The target was an ArsR family transcriptional regulator from Alphaproteobacteria. Its binding site lay mostly on helices and extended onto neighbouring strands and loops.

Target sequence: MDDAKDRMITALSALAYGPRLDIFRYLVRAEPAGAYAGNIAEALDMRANTLSANLSILTRAGLISSTREGRFILYRANLGMMDTLLSYLTEDCCGGRKNTPSC

The starting design was a 94-residue minibinder: MMTREELIARGRELAEKLGMKPEEEEPLDPGYTVVEFMPDNFNPVLDKFISVMYNEDDPEDSSIILIDGNNMVLEAYNDSEDLEEILAIMEKYL

Predicted structure:
Amino acid sequence: MDDAKDRMITALSALAYGPRLDIFRYLVRAEPAGAYAGNIAEALDMRANTLSANLSILTRAGLISSTREGRFILYRANLGMMDTLLSYLTEDCCGGRKNTPSC
Amino acid sequence: MMTREELIARGRELAEKLGMKPEEEEPLDPGYTVVEFMPDNFNPVLDKFISVMYNEDDPEDSSIILIDGNNMVLEAYNDSEDLEEILAIMEKYL
Repeated sequence: MDDAKDRMITALSALAYGPRLDIFRYLVRAEPAGAYAGNIAEALDMRANTLSANLSILTRAGLISSTREGRFILYRANLGMMDTLLSYLTEDCCGGRKNTPSC
Repeated sequence: MMTREELIARGRELAEKLGMKPEEEEPLDPGYTVVEFMPDNFNPVLDKFISVMYNEDDPEDSSIILIDGNNMVLEAYNDSEDLEEILAIMEKYL
């Protein structure tokens, strides 16, 4: 019954691998423009097949999204999902006192 | 060395032995064909999957890979003399 917890565990686990964290951070820094797979592969010195598989893991974990632009696929960090993750981790902060702005 | 169709068919054979089904994936960038095979109700953290990538511009760069969320990657290049041996290792690893 903890579907939200399962989704959060999936997202955290997907990021708990150096190369996937590097991909995610690259896409965060590329906002709002996003990046194509070729840009990511070159910047991170990553093989295309390995990159494709890690992009698929990140996509299915909800951490990134993609859109078709002609013949290219544009990838972006899913900042809405990141907000959800951070909110989940800090929910009920300070013994349930949600009135603090920093909590 | 295999053609695009042969490499994909070989990856499918491996994936089917492991109970995986093909997913409909978009090309990575122009010049690449990628087909992924995953189990039902795929969990990107707990499950392993097979990906076949064919590089239209450099067929030798094409490969079949086994990936899991615990960050283990085995890769069998299309031009490898040991391609079938590596695929056999992938099959035993799962």

All structures and binding outcomes described here came from computation, and none was measured. Each mutant was made from, and compared with, the best design so far, called the reference.

The first mutant changed glutamate 26 to asparagine, in a binder loop where the glutamate had formed a salt bridge with target Arg68 and rested against Ile73. It was predicted to bind more tightly and became the reference. Asn26 only grazed Ile73, but binder Pro27 now met target Ser52 and made a backbone hydrogen bond to target Tyr75. The shorter side chain may have let the loop settle more favorably.

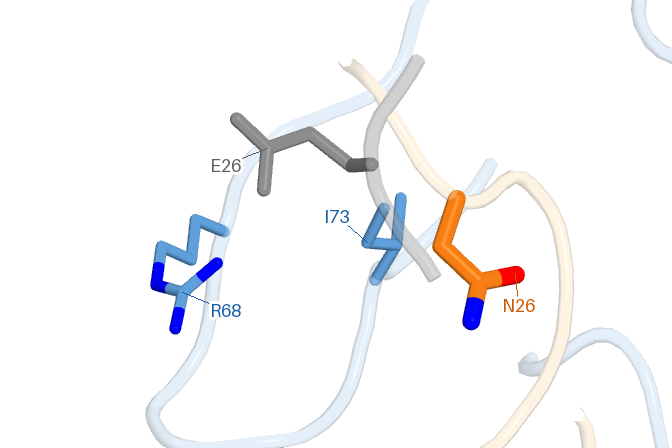
Glutamate 26 to asparagine near Arg68 and Ile73, with the old side chain gray, the new one orange and target residues blue. Throughout, dashed lines are the polar contacts of just the one model drawn; the text follows the consensus of the predictions, so the two can differ.

Next came methionine 38 to isoleucine, at a position on the binder's second strand that lay against target Arg60. Computed binding was essentially unchanged, and the reference stayed. Ile38 hardly reached the arginine, suggesting that this packing contributed little.

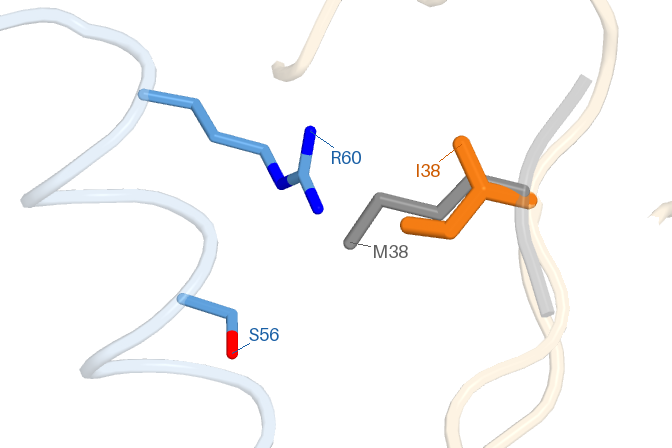
Methionine 38 to isoleucine, with target Ser56 and Arg60.

A triple mutant combined glutamate 23 to methionine, aspartate 29 to serine and glutamate 36 to methionine. On the target, these acids had respectively bonded to Arg60, the Gly38 backbone and Ser56. The mutant ranked lower and was dropped. Both methionines packed against the target, but all three polar interactions disappeared. Nonpolar contact was probably a poor substitute, although no single mutation could be blamed.

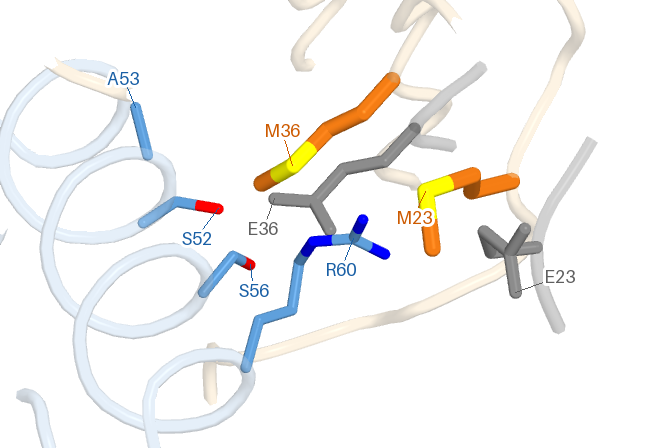
Glutamate 36 to methionine and glutamate 23 to methionine, with target Ser52, Ala53, Ser56 and Arg60.

Glutamate 23 to proline was tried with leucine 28 to alanine and methionine 53 to glutamine. Glu23 had paired with target Arg60, Leu28 had covered target Ala48 and Ser52, and Met53 had touched target Asn49. This mutant was expected to be a far weaker binder and was discarded. Gln53 added a hydrogen bond to Ser52, but the salt bridge from position 23 and the leucine's packing vanished, and the binder shifted on the target. Proline may have disturbed the first strand, while alanine was perhaps too small to seat the loop.

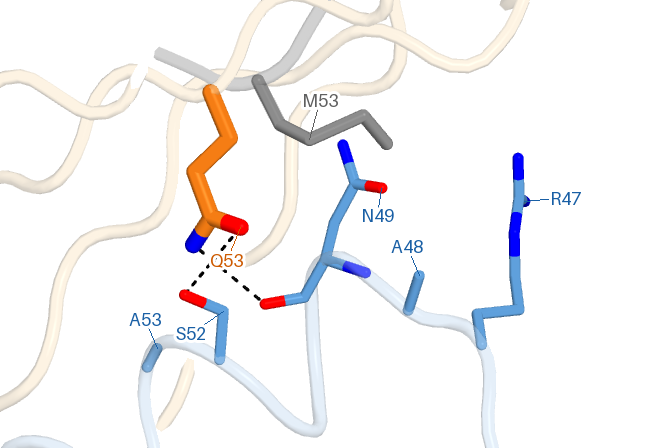
Methionine 53 to glutamine, with target Arg47, Ala48, Asn49, Ser52 and Ala53.

Three loop mutations followed: valine 45 to glutamate, glycine 69 to asparagine and asparagine 70 to isoleucine. Val45 had contacted target Thr10 and Ser13, the Gly69 backbone had bonded to target Arg20, and Asn70 had made only glancing contact. Computed binding went down sharply, so the reference held. Asn69 gained a hydrogen bond to Arg20, whereas Glu45 lost Thr10. Placing a charge where valine had packed, or giving up glycine's flexibility, could have been costly.

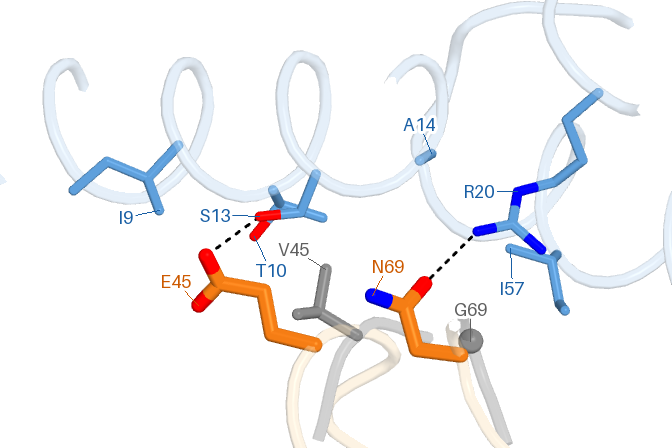
Glycine 69 to asparagine and valine 45 to glutamate, with target residues including Thr10, Ser13 and Arg20.

Proline 27 to glutamate altered the loop residue that touched target Ser52 and bonded through its backbone to target Tyr75. The mutant ranked about level with the reference and was not kept. Glu27 traded those contacts for a salt bridge with target Arg71, apparently an even exchange.

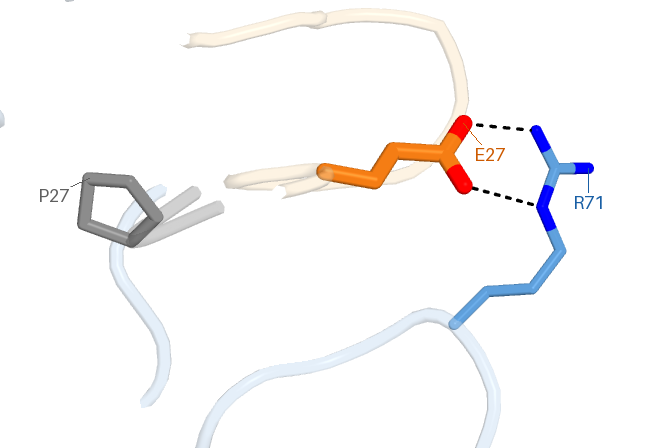
Proline 27 to glutamate near target Arg71, with the old binder overlaid on the new pose.

Another mutant joined proline 27 to tyrosine with phenylalanine 49 to methionine and methionine 72 to isoleucine. Besides the proline's contacts, this involved the packing of Phe49 against target Ala53 and Ile57, and the faint contact of Met72 with target Tyr17 and Thr50. The combination was predicted to boost binding, and all three mutations were carried forward. Tyr27 lay against target Leu55 and Ser56, hydrogen-bonded to Ser56 and retained the backbone bond to Tyr75. Ile72, on the fifth strand, met Thr50 and Ala53, while Met49 had no lasting contact. The new packing plausibly outweighed the loss of the phenylalanine, but the individual contributions were not separated.

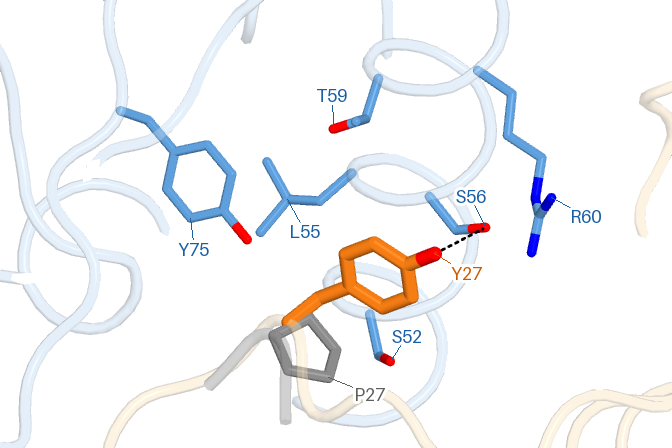
Proline 27 to tyrosine, with target residues including Leu55, Ser56 and Tyr75.

Tyrosine 32 to leucine, glutamate 75 to methionine and tyrosine 77 to histidine were then made on the binder's strands. Tyr32 had touched target Ala48. Binder Glu75 and Tyr77 had both hydrogen-bonded to target Asn49, with Tyr77 also resting on target Arg47. The mutant ranked far lower and was set aside. Leu32 lost Ala48, Met75 offered only packing, and His77 kept only the hydrogen bond. Binder Tyr27 also lost several contacts, so the smaller replacements for the two tyrosines may have loosened the wider interface.

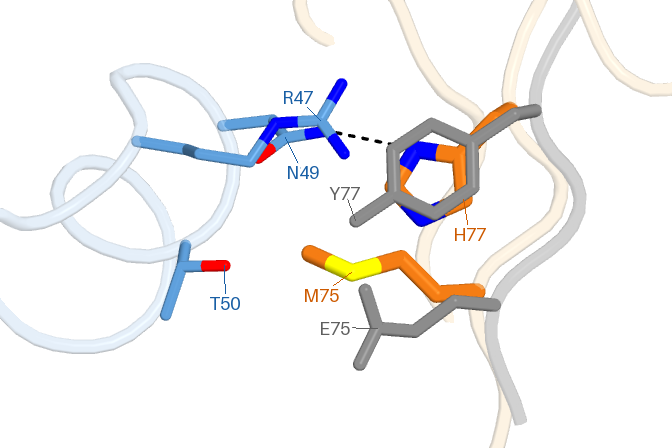
Tyrosine 77 to histidine and glutamate 75 to methionine, with target Arg47, Asn49 and Thr50.

Charges entered the loops through tyrosine 27 to glutamate, leucine 28 to glutamate and asparagine 70 to arginine. Tyr27 and Leu28 had lain along the target helix spanning Ala48 to Ser56, and Asn70 had by now engaged target Ser13, Arg20 and Ile57. This mutant was predicted to bind much more weakly, leaving the reference in place. The binder moved, with the glutamates ending up near target Arg68 and Arg70 against target Tyr17. The helix probably suited large uncharged side chains better than carboxylates, which are costly to remove from water.

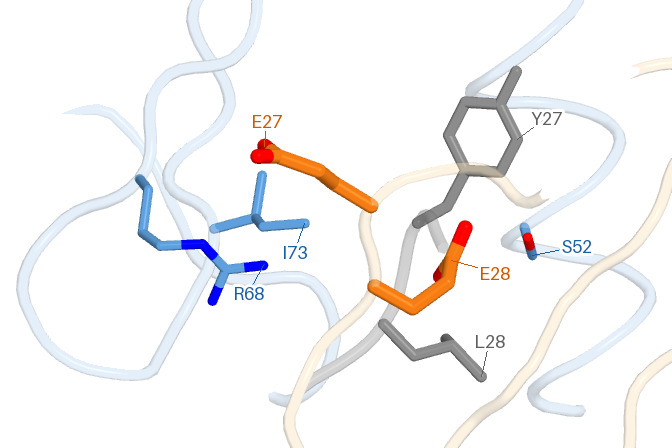
Tyrosine 27 to glutamate and leucine 28 to glutamate near target Ser52, Arg68 and Ile73, with the old binder overlaid on the new pose.

Phenylalanine 42 to leucine changed a loop residue that only brushed target Arg60. Computed binding went down, and phenylalanine was retained. Leu42 made no persistent contact, binder Val45 lost target Ile9 and Thr10, and binder Asp61 lost its salt bridge to target Arg47. The ring may have helped shape its loop despite touching little of the target.

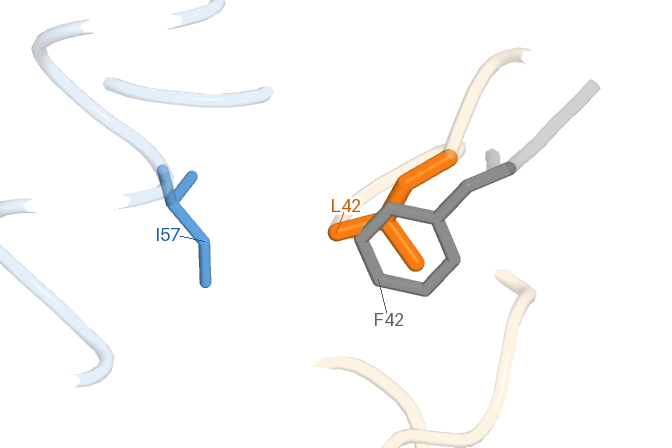
Phenylalanine 42 to leucine near target Ile57, with the old binder overlaid on the new pose.

The next mutant carried tyrosine 27 to glutamate, valine 45 to glutamate and isoleucine 65 to valine. On the target, the tyrosine had covered Leu55 and Ser56, the valine Ile9 and Thr10, and the isoleucine Asn49. It was expected to be a much weaker binder and went no further. Glu45 still reached Ile9, but Glu27 and Val65 scarcely met the target. Thinner packing at three separate places was the likely cause.

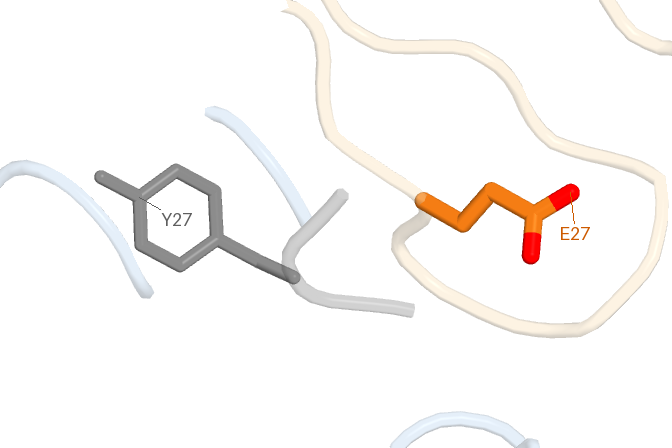
Tyrosine 27 to glutamate, with the old binder overlaid on the new pose.

Proline 44 to tyrosine replaced a loop residue in marginal contact with target Thr10. The mutation was predicted to diminish binding greatly and was rejected. Tyr44 packed against target Thr10 and Arg60, but its neighbour Val45 lost both Ile9 and Thr10. The bulky ring may have displaced the valine, or the loop may have needed proline's rigidity.

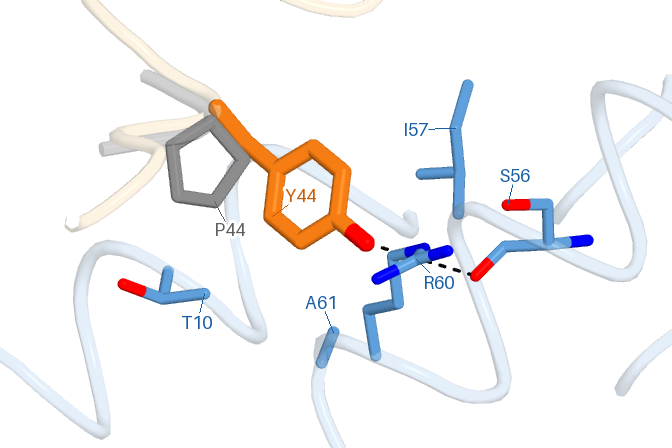
Proline 44 to tyrosine, with target residues including Thr10, Ile57 and Arg60.

Tyrosine 32 to isoleucine came with phenylalanine 42 to leucine and glutamate 75 to tyrosine. The old residues had respectively packed against target Ala48, grazed Arg60 and hydrogen-bonded to Asn49. Computed binding went down steeply, and the reference stood. The binder's new Tyr75 contacted target Asn49 and bonded to Thr50, but Ile32 hardly reached Ala48, and binder Tyr27 left target Leu55 and Ser56. Leu42 had already been unfavorable alone, and losing the ring at position 32 may have added to the cost.

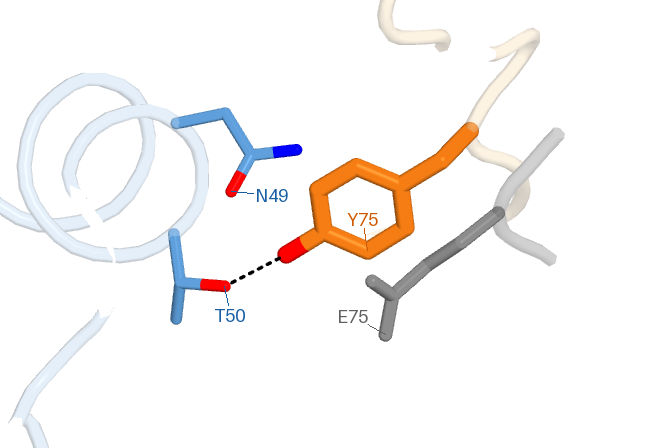
Glutamate 75 to tyrosine, with target Asn49 and Thr50.

Tyrosine 27 to tryptophan was combined with valine 45 to glutamine and isoleucine 67 to threonine. Tyr27 had sat on target Leu55 and Ser56, Val45 on target Ile9 and Thr10, and Ile67 loosely beside target Ala53 and Ile57. The mutant ranked much lower and was not adopted. Trp27 spread onto target Thr59 and Tyr75 but lacked the hydrogen bond to Ser56, while Gln45 bonded to the Thr10 backbone. These contacts did not readily explain so large a drop, though polar groups at positions 45 and 67 may have been unfavorable.

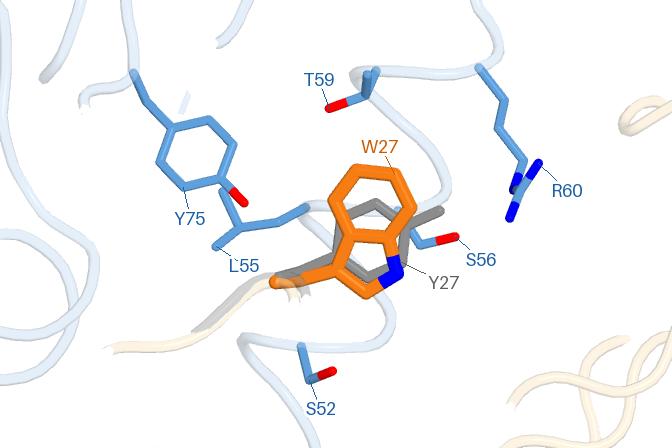
Tyrosine 27 to tryptophan, with target residues including Leu55, Ser56, Thr59 and Tyr75.

Serine 51 to histidine and methionine 53 to valine, both on the third strand, were tested with asparagine 70 to methionine. Ser51 had lacked a stable contact, Met53 had touched target Ala48 and Asn49, and Asn70 had bonded to target Ser13 and Arg20 while touching Ile57. This mutant was expected to be a stronger binder and became the reference. His51 packed against and hydrogen-bonded to target Ser52 and Ala53, and Val53 stayed on Asn49. Met70 kept the backbone bond to Arg20 and nestled among target Thr10, Ser13, Ala14 and Ile57. Both larger side chains probably filled unused space, although neither was tested alone.

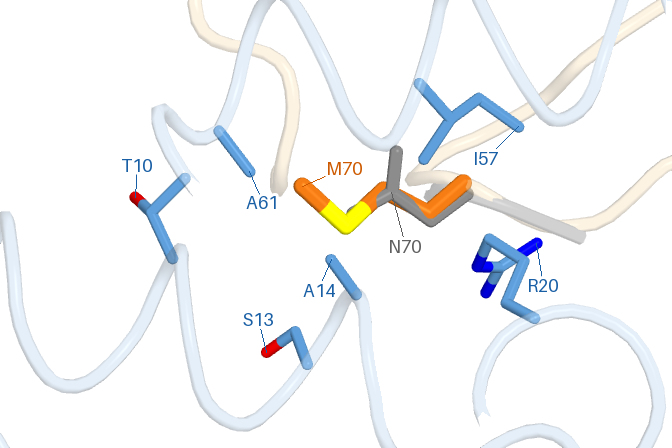
Asparagine 70 to methionine, with target residues including Thr10, Ser13, Ala14, Arg20 and Ile57.

Glutamate 25 to glutamine, methionine 49 to aspartate and histidine 51 to tyrosine followed. Glu25 had skimmed target Arg68 and Met49 target Ser56 and Arg60, whereas His51 had engaged Ser52 and Ala53 closely. The mutant was predicted to bind more weakly and was dropped. Tyr51 still bonded to Ser52 but not to the Ala53 backbone, binder Ile65 lost Ala53, and neither Gln25 nor Asp49 held a contact. Tyrosine may have crowded the site, or the aspartate may have paid for an unpartnered charge.

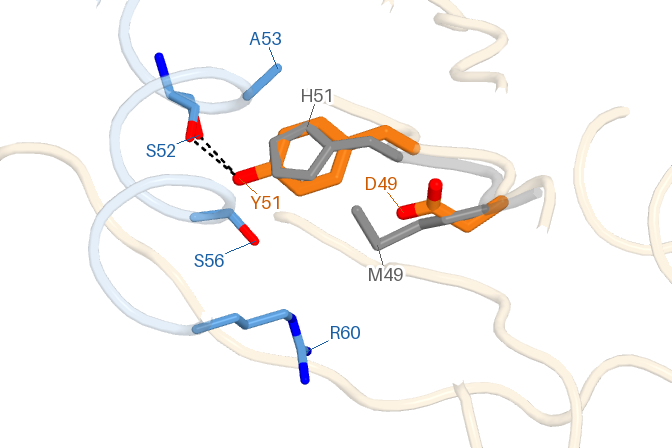
Histidine 51 to tyrosine and methionine 49 to aspartate, with target Ser52, Ala53, Ser56 and Arg60.

A further loop mutant combined proline 30 to glutamate, asparagine 43 to histidine and leucine 46 to tyrosine. Only Pro30 had consistently touched the target, at Arg71 and Phe72. Computed binding stayed about the same, and the reference was kept. Glu30 bonded to the target backbone at Ala37, Gly38 and Arg71, and His43 reached target Asp6. These gains were perhaps offset as binder Glu23 lost its salt bridge and Tyr27 lost its Leu55 packing and Ser56 hydrogen bond.

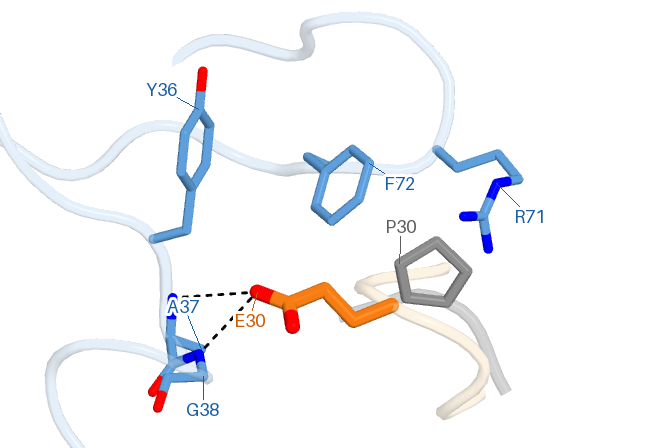
Proline 30 to glutamate, with target Tyr36, Ala37, Gly38, Arg71 and Phe72.

The best design overall therefore carried glutamate 26 to asparagine, proline 27 to tyrosine, phenylalanine 49 to methionine, serine 51 to histidine, methionine 53 to valine, asparagine 70 to methionine and methionine 72 to isoleucine. It ranked far higher than the starting design, and its interface was predicted with confidence.

Final sequence: MMTREELIARGRELAEKLGMKPEEENYLDPGYTVVEFMPDNFNPVLDKMIHVVYNEDDPEDSSIILIDGMNIVLEAYNDSEDLEEILAIMEKYL

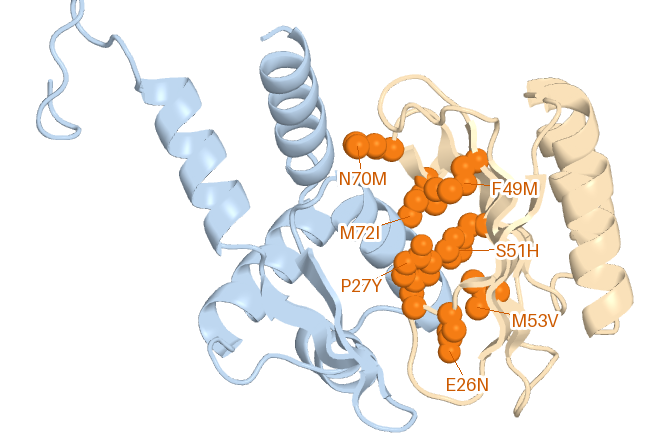
The final complex, with the target pale blue, the binder pale orange and side chains that differ from the start shown as orange spheres.

Taken together, the predictions favored close, mostly uncharged packing along the target helix from Ala48 to Ile57. The binder supplied it with tyrosines at 27 and 32, leucine at 28, a hydrogen-bonding histidine at 51 and branched aliphatic residues at 53, 65, 67 and 72. Binder Val45 and Met70 extended this packing to the target helix around Thr10. Polar partners bordered it: binder Glu23 and Glu36 for target Arg60, binder Asp29 for the target backbone at Ala37 and Gly38, and binder Asp61, Ser63, Glu75 and Tyr77 for the target patch of Arg47, Asn49 and Thr50.

The clearest things to avoid were leucine at binder position 42 and tyrosine at 44, each predicted to diminish binding alone. Less certainly, because the mutations came in groups, the predictions disfavored polar residues at 45, a small or charged residue at 28, loss of the ring at 32 and removal of the bordering acids. Above all, they favored additions that left the main packing in place, since a new contact could cost more elsewhere than it gained.